# A nanobody against a Barnesiella DUF721 protein

Our target is the DUF721 domain-containing protein from Barnesiella: MQRKETQSIGDILDEILQTQKLDIGLDGARARQAWQETMGEVVAQYTEQLSYEKGTLIVTLTSAILRNELFMCRSQIIQKLNDKIGRQTIQNIIFK

Our starting nanobody, numbered sequentially along its chain, is: QVQLQESGGGLVQAGGSLRLSCAASGSTSRIIVTGWYRQAPGKEREQVAGIWSSGITFYADSVKGRFTISRDNDTVYLQMNSLKPEDTAVYYCAARVPSRRVPNELDDYWGQGTQVTVSS

Computed backbone of the complex, before any changes:
């Protein structure tokens, strides 16, 4: 049951910690969102897993054909993803 | 089902230009990427350029700066400038769509090819 309750000092501290964790995770969330918006729904259906670590987007695909095709246009994908994000968040993509 | 028909090939002198067309018909809304491939005599077929439904394009290093791929509705074009004798090949259009028969696989559809001959 969720109700509107008074805000405690613990709630304020949790918010500060979540803000710091959100800043660290924002590039990852932005990268994952940009992938879905840029590559479209069909490619997203073939994307089994997305992970992001320090400039590298790791994309696990269920289709070897799709993986080979995307590898051929990797630099263009990075450029479009970063344009969508609005900053140079992605430096490299690994397709698995 | 998708059907592809290439056109625009021919004979041209080195330094010249040609524009290839790939007209798609059938279930074209399901195409996720359309590409141009070429095969010279005695060589394996190689990918030349591609365009995704998202608009992302890519090119083989051997044609960057000389070839431009574009799409208008269900027709994909390959503008080939500064042609060299090494560009002589049969050029094929191919499209990739999600398979309806095998989950998580792609089906590919190919045109019959169009000859490009670049004379010196």
């Amino acid at each position: 049951m969720q109700r509107k309750e008074t805000q405690s000092i613990g709630d304020i501290l949790d918010e500060i910690l979540q803000t710091q964790k959100l800043d660290i995770g924002l590039d990852g969330a932005r990268a994952r969102q940009a992938w879905q918006e840029t590559m479209g729904e069909v490619v997203a259906q073939y994307t089994e897993q997305l992970s992001y670590e320090k400039g590298t987007l790791i994309v696990t695909l269920t289709s070897a054909i799709l993986r080979n095709e995307l590898f051929m246009c990797r630099s263009q994908i990075i450029q479009k993803l970063n344009d969508k994000i609005g900053r140079q968040t992605i430096q490299n993509i690994i397709f698995k | 089902q998708v059907q592809l028909q290439e056109s625009g090939g021919g004979l041209v002198q080195a330094g010249g230009s040609l524009r290839l067309s790939c007209a798609a018909s059938g279930s074209t809304s399901r195409i996720i990427v359309t590409g141009w491939y070429r095969q010279a005599p005695g060589k394996e077929r190689e990918q030349v350029a591609g365009i995704w439904s998202s608009g992302i394009t890519f090119y083989a290093d051997s044609v960057k700066g000389r070839f431009t791929i574009s799409r208008d509705n269900d027709t994909v074009y390959l503008q080939m400038n500064s042609l060299k004798p090494e560009d002589t090949a049969v050029y094929y259009c191919a499209a990739r769509v999600p398979s309806r028969r095998v989950p998580n696989e792609l089906d590919d559809y190919w045109g019959q090819g169009t000859q490009v001959t670049v004379s010196s």

The structures and binding effects we will discuss all come from computation, not measurement.

## CDR2 and the CDR3 salt bridge

We begin in CDR2 with p.Thr57Leu, whose predicted effect on binding is neutral. Threonine only grazes the target's Gln76, while leucine makes a backbone hydrogen bond to it. Meanwhile, our framework Gln47 loses its hydrogen bond to target Glu69, perhaps offsetting the gain. The starting sequence remains our working design.

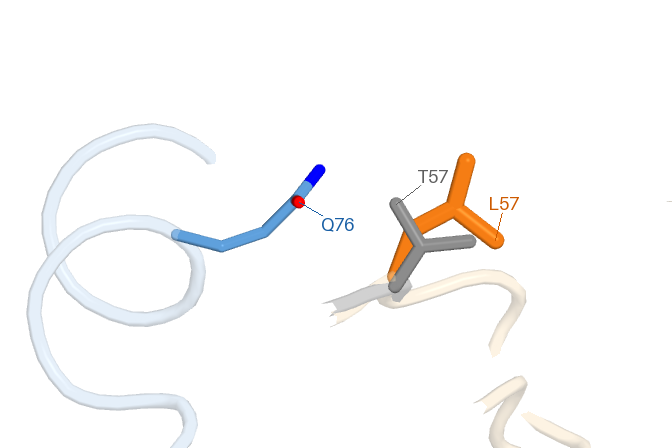
Here is p.Thr57Leu beside target Gln76, with the old side chain gray, the new one orange and the target blue. The close-ups each come from a single predicted structure, whose polar contacts are dashed; the text follows the consensus of the predictions, so the two can differ.

Once p.Arg96Val is made in CDR3, the predicted interaction is undermined. Arginine forms a salt bridge with target Glu69, which a short, uncharged valine cannot do, and the variant has no reliable pose.

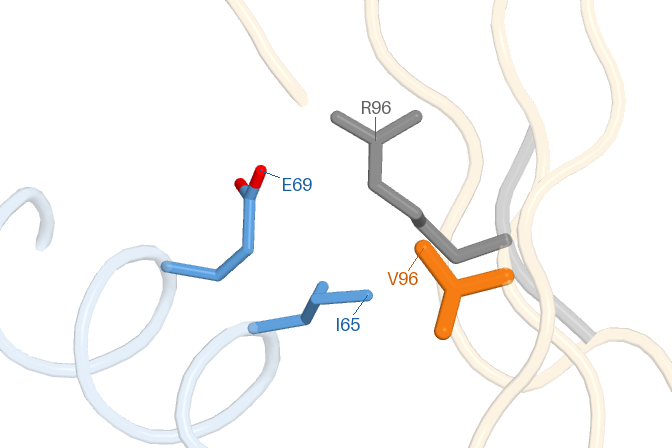
We see p.Arg96Val with target Ile65 and Glu69.

Back in CDR2, the p.Ile56Phe variant looks, in prediction, like a better binder than the working design. Isoleucine rests against the target's Met39, Ile77 and Lys80. Phenylalanine keeps these and reaches Cys73 and Gln76, probably because its ring fills more of this helical surface. Our Ser54 also gains contact with target Met39, although our Gln47 loses its hydrogen bond. We carry Phe56 forward.

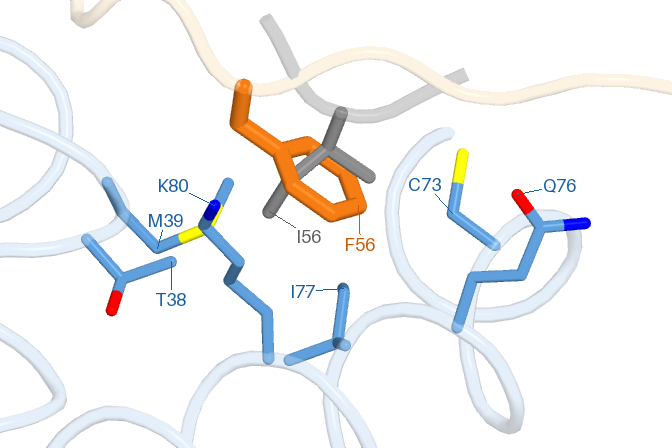
This is p.Ile56Phe among target Met39, Cys73, Gln76, Ile77 and Lys80.

Under p.Arg96Gly, computed binding is far worse. Glycine removes the side chain that pairs with target Glu69 and may also loosen CDR3. No dependable pose emerges.

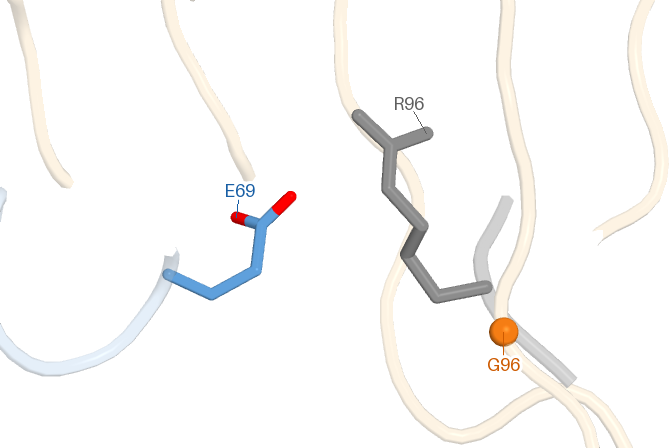
Here p.Arg96Gly appears with target Glu69.

## Across the CDR loops

Now we combine p.Ile32Val in CDR1 with p.Ser54Thr and p.Arg96His, and the predicted outcome for target engagement is a large loss. Beforehand, Ile32 touches target Val42, Ser54 hydrogen-bonds to the backbone of target Thr38, and Arg96 makes its salt bridge. Afterward, the nanobody cannot be placed with confidence. Histidine, short and mostly neutral, is a plausible cause, but we cannot separate the substitutions.

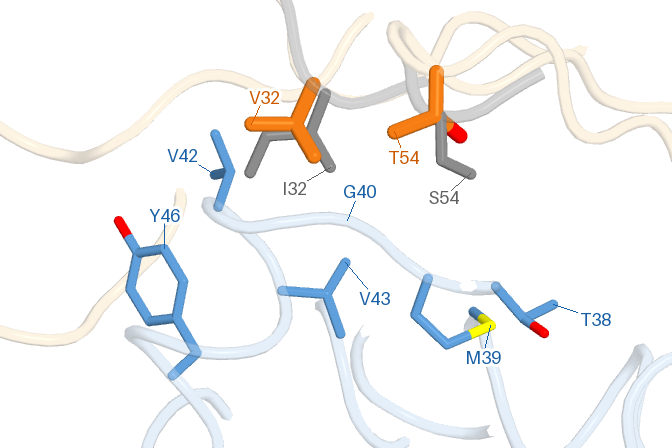
We see p.Ser54Thr and p.Ile32Val near target Thr38, Met39, Val42 and Tyr46.

What p.Phe56Ser, p.Pro98Leu and p.Leu106Val together produce is much weaker predicted binding. They remove the Phe56 ring and alter CDR3, where Pro98 meets target Tyr46 and Leu106 meets target Tyr46, Ile65 and Leu66. Hydrophobic packing may suffer in both loops, though we have no trustworthy pose to inspect.

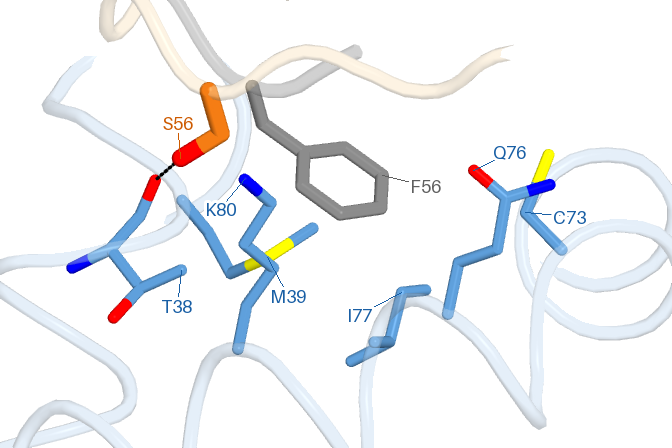
This view shows p.Phe56Ser with target Met39, Cys73, Ile77 and Lys80.

Next comes p.Asn104Gly in CDR3, and its computed effect is unfavorable for binding. Asparagine lies against target Thr62; glycine makes a backbone hydrogen bond there instead, while our Phe56 loses touch with target Cys73. The new bond may not repay the lost packing.

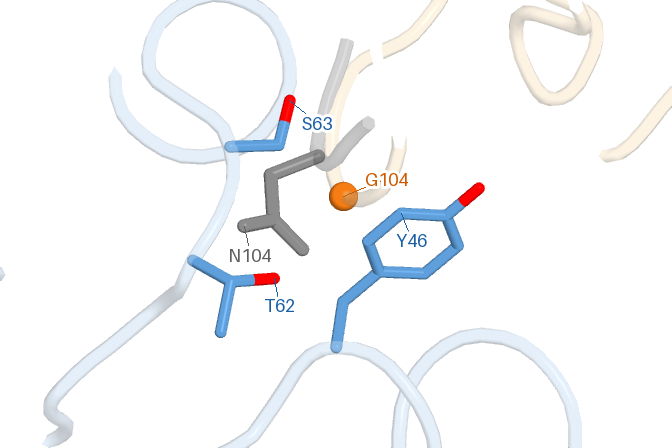
Here is p.Asn104Gly beside target Tyr46, Thr62 and Ser63.

Once p.Phe56Leu is made, the modelled interaction is weakened. Leucine touches the target's Thr38, Met39 and Lys80, but misses Cys73, Gln76 and Ile77. Recall that isoleucine also trails phenylalanine: this site seems to reward the ring's breadth as well as its hydrophobicity.

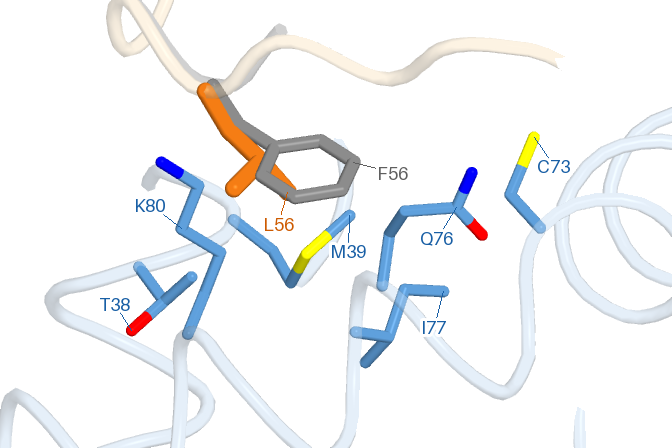
We see p.Phe56Leu among target Thr38, Met39, Cys73, Gln76, Ile77 and Lys80.

## Around the target's Tyr46

The p.Pro98Trp variant is predicted to be a much worse binder than the working design. Proline sits against target Tyr46, whereas tryptophan yields no convincing pose. Its bulk may not fit, or the loop may need proline's rigidity.

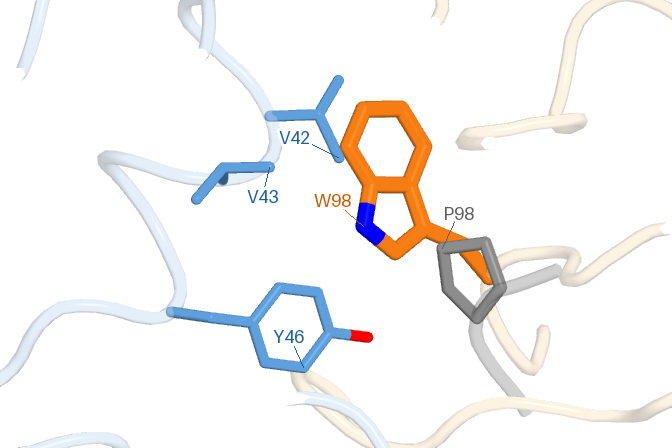
The p.Pro98Trp variant is laid onto the earlier design's pose, near target Val42, Val43 and Tyr46.

Under p.Leu106Phe, expected binding is far worse. The ring keeps leucine's target partners, Tyr46, Ile65 and Leu66, and adds Ser63. But in CDR2, Trp52 parts from target Glu69 and Phe58 from target Gln76. The larger side chain may shift how the nanobody sits, though the contacts hardly explain so large a drop.

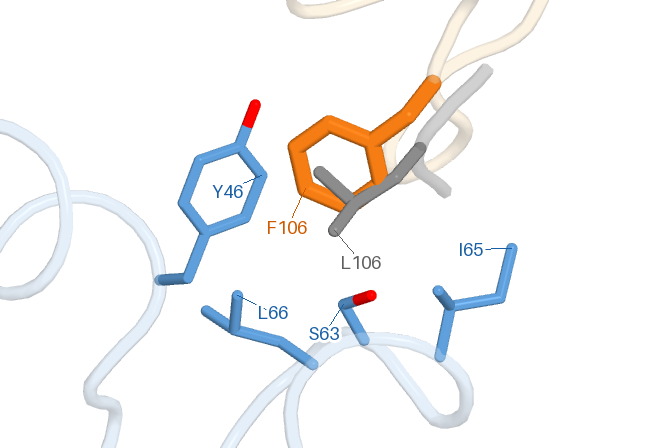
This is p.Leu106Phe against target Tyr46, Ser63, Ile65 and Leu66.

The computed outcome of p.Leu106Gly for target engagement is a large loss. Glycine offers no side chain to the hydrophobic patch that leucine covers, and the pose becomes uncertain. With both larger and smaller residues faring badly, size appears to matter here.

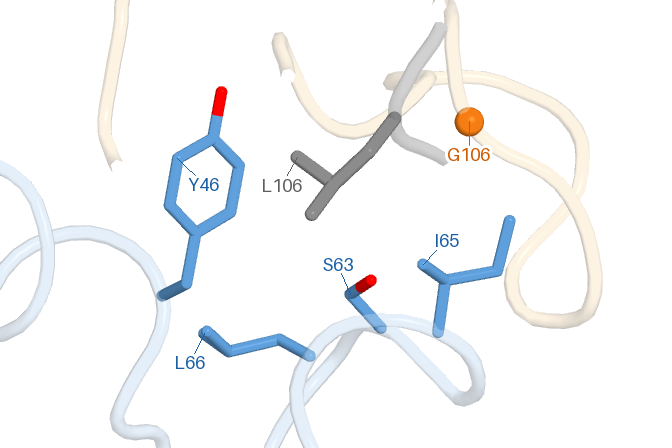
Here p.Leu106Gly appears with target Tyr46, Ser63, Ile65 and Leu66.

## The CDR2 and CDR3 surfaces

What p.Phe58Ile, p.Tyr59Asn and p.Glu105Phe produce is far weaker modelled binding. In the working design, Phe58 contacts target Cys73 and Gln76, Tyr59 makes a backbone hydrogen bond to that glutamine, and Glu105 merely brushes the target. Losing the CDR2 rings could be responsible, but the variant has no reliable pose and no substitution is tested alone.

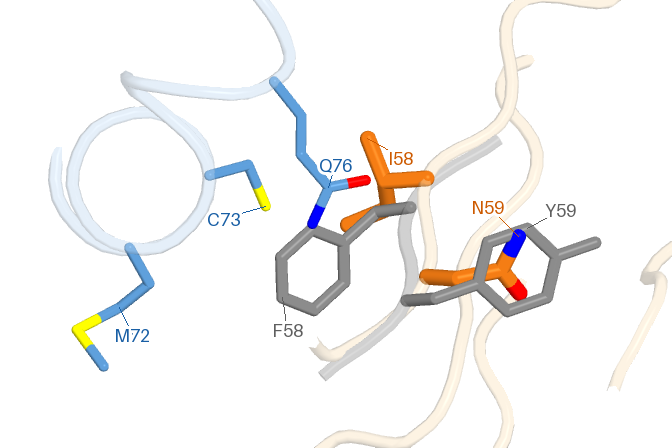
We see p.Phe58Ile and p.Tyr59Asn with target Met72, Cys73 and Gln76.

Now take p.Ser54Val, p.Asn104Gly and p.Glu105Gly, whose joint predicted effect is favorable for binding. Val54 gives up serine's hydrogen bond to target Thr38, and Gly104 only skims target Thr62, but Gly105 gains a backbone hydrogen bond to target Tyr46. Elsewhere, our Ile32 reaches target Leu66, our Gln47 regains target Glu69, and our Thr57 replaces Tyr59 in bonding to target Gln76, while our Trp52 and Phe58 shed some packing.

The glycines may let CDR3 settle differently. Since p.Asn104Gly alone is unfavorable, the credit belongs to the combination, which we carry forward.

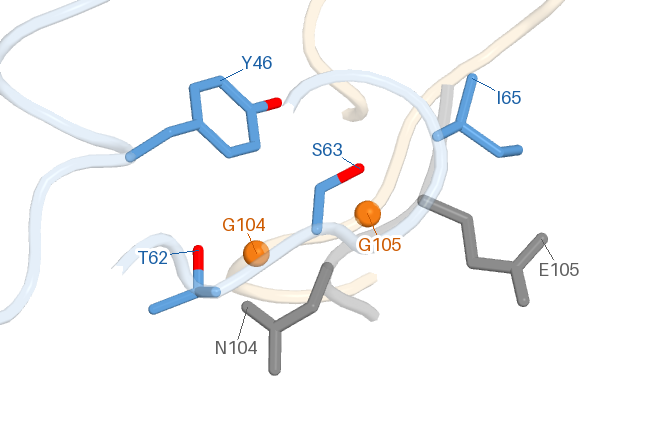
Here are p.Glu105Gly and p.Asn104Gly near target Tyr46, Thr62, Ser63 and Ile65.

Once p.Trp52Phe is made in CDR2, the predicted interaction is strengthened. Tryptophan lies against the target's Val43, Leu66, Glu69 and Leu70; phenylalanine keeps Glu69 and Leu70 and picks up Cys73. Our Ile32 also gains target Tyr46, suggesting that the smaller ring allows a closer fit. Phe52 joins the working design.

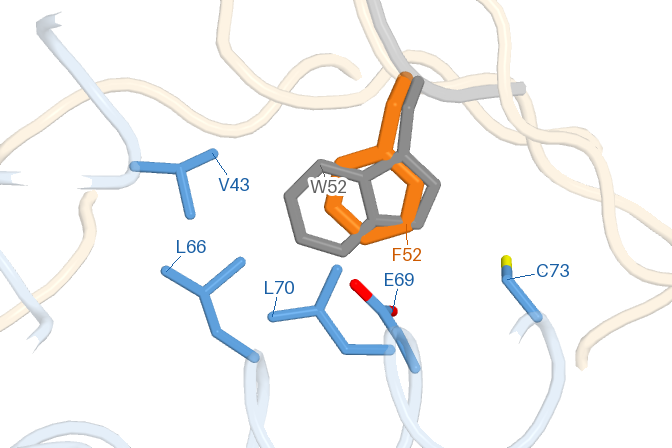
This is p.Trp52Phe among target Val43, Leu66, Glu69, Leu70 and Cys73.

The variant with p.Val54Gln, p.Phe56Gln and p.Pro98Lys looks, as modelled, like a far worse binder than the working design. Both glutamines hydrogen-bond to the target's backbone, Gln54 at Glu41 and Gln56 at Thr38 and Met39. Yet position 56 abandons target Cys73, Gln76, Ile77 and Lys80, and Lys98 only grazes target Val42, where proline rests firmly. Our Phe52 also trades target Glu69 and Cys73 for Val43. The new polar bonds seem a poor exchange for that packing, though we cannot single out a substitution.

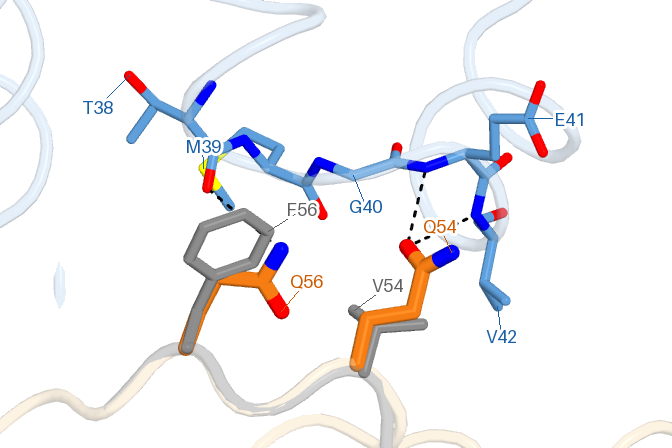
With the old binder laid onto the new pose, we see p.Phe56Gln and p.Val54Gln near target Thr38, Met39, Gly40 and Glu41.

Under p.Arg96Asn, predicted binding is worse. Arginine packs against target Ile65 and Glu69 and pairs with the latter's charge; neutral asparagine scarcely reaches either. A new contact from our Val33 to that glutamate apparently does not compensate.

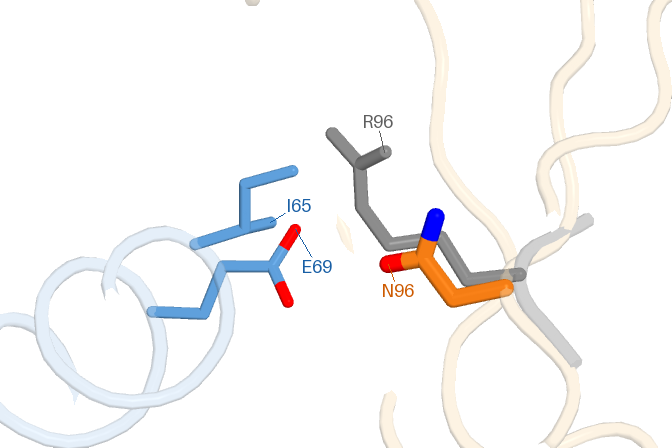
Here is p.Arg96Asn beside target Ile65 and Glu69.

The expected outcome of p.Val54Tyr for target engagement is a loss. Valine lightly touches the target's Thr38, Met39 and Gly40, whereas tyrosine presses on the latter two and makes a backbone hydrogen bond to target Lys80. These added contacts do not explain the result, and we keep valine.

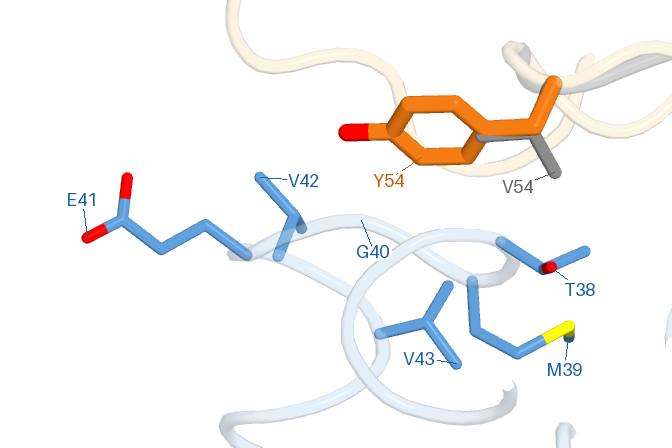
We see p.Val54Tyr near target Thr38, Met39 and Gly40.

## The whole interface

Our best design carries p.Trp52Phe, p.Ser54Val, p.Ile56Phe, p.Asn104Gly and p.Glu105Gly. It has a confidently modelled interface and is predicted to bind far better than the start.

Its sequence is: QVQLQESGGGLVQAGGSLRLSCAASGSTSRIIVTGWYRQAPGKEREQVAGIFSVGFTFYADSVKGRFTISRDNDTVYLQMNSLKPEDTAVYYCAARVPSRRVPGGLDDYWGQGTQVTVSS

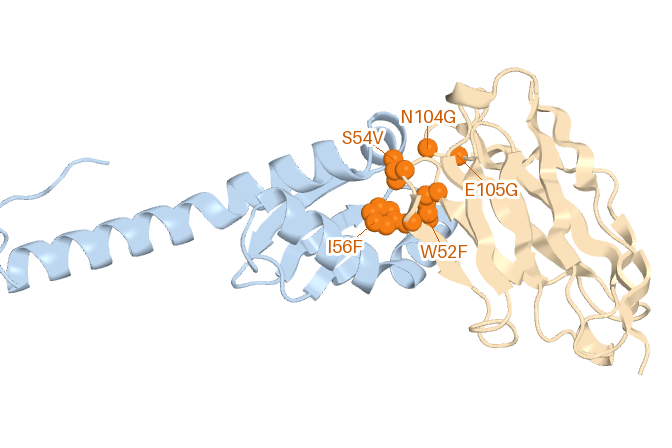
The final complex shows the target in pale blue and the binder in pale orange, with side chains that differ from the start as orange spheres.

So what does this target want? In CDR2, the predictions favor phenylalanine at 56, spanning target Met39 and the helix from Cys73 to Lys80, and at 52, against target Glu69, Leu70 and Cys73, with our Phe58 alongside. In CDR3, they favor a long, positive arginine at 96 facing target Glu69, a compact proline at 98, and a leucine at 106 against target Tyr46, Ile65 and Leu66. Our Ile32 adds packing, and our Gln47 and Thr57 add hydrogen bonds. The nanobody's Val54, Gly104 and Gly105 are supported only as a set.

The predictions argue against losing the charge and reach at 96 or the ring at 56, against bulky aromatics at 54, 98 or 106, and against stripping 106 to glycine, and they caution against trading hydrophobic packing for extra hydrogen bonds.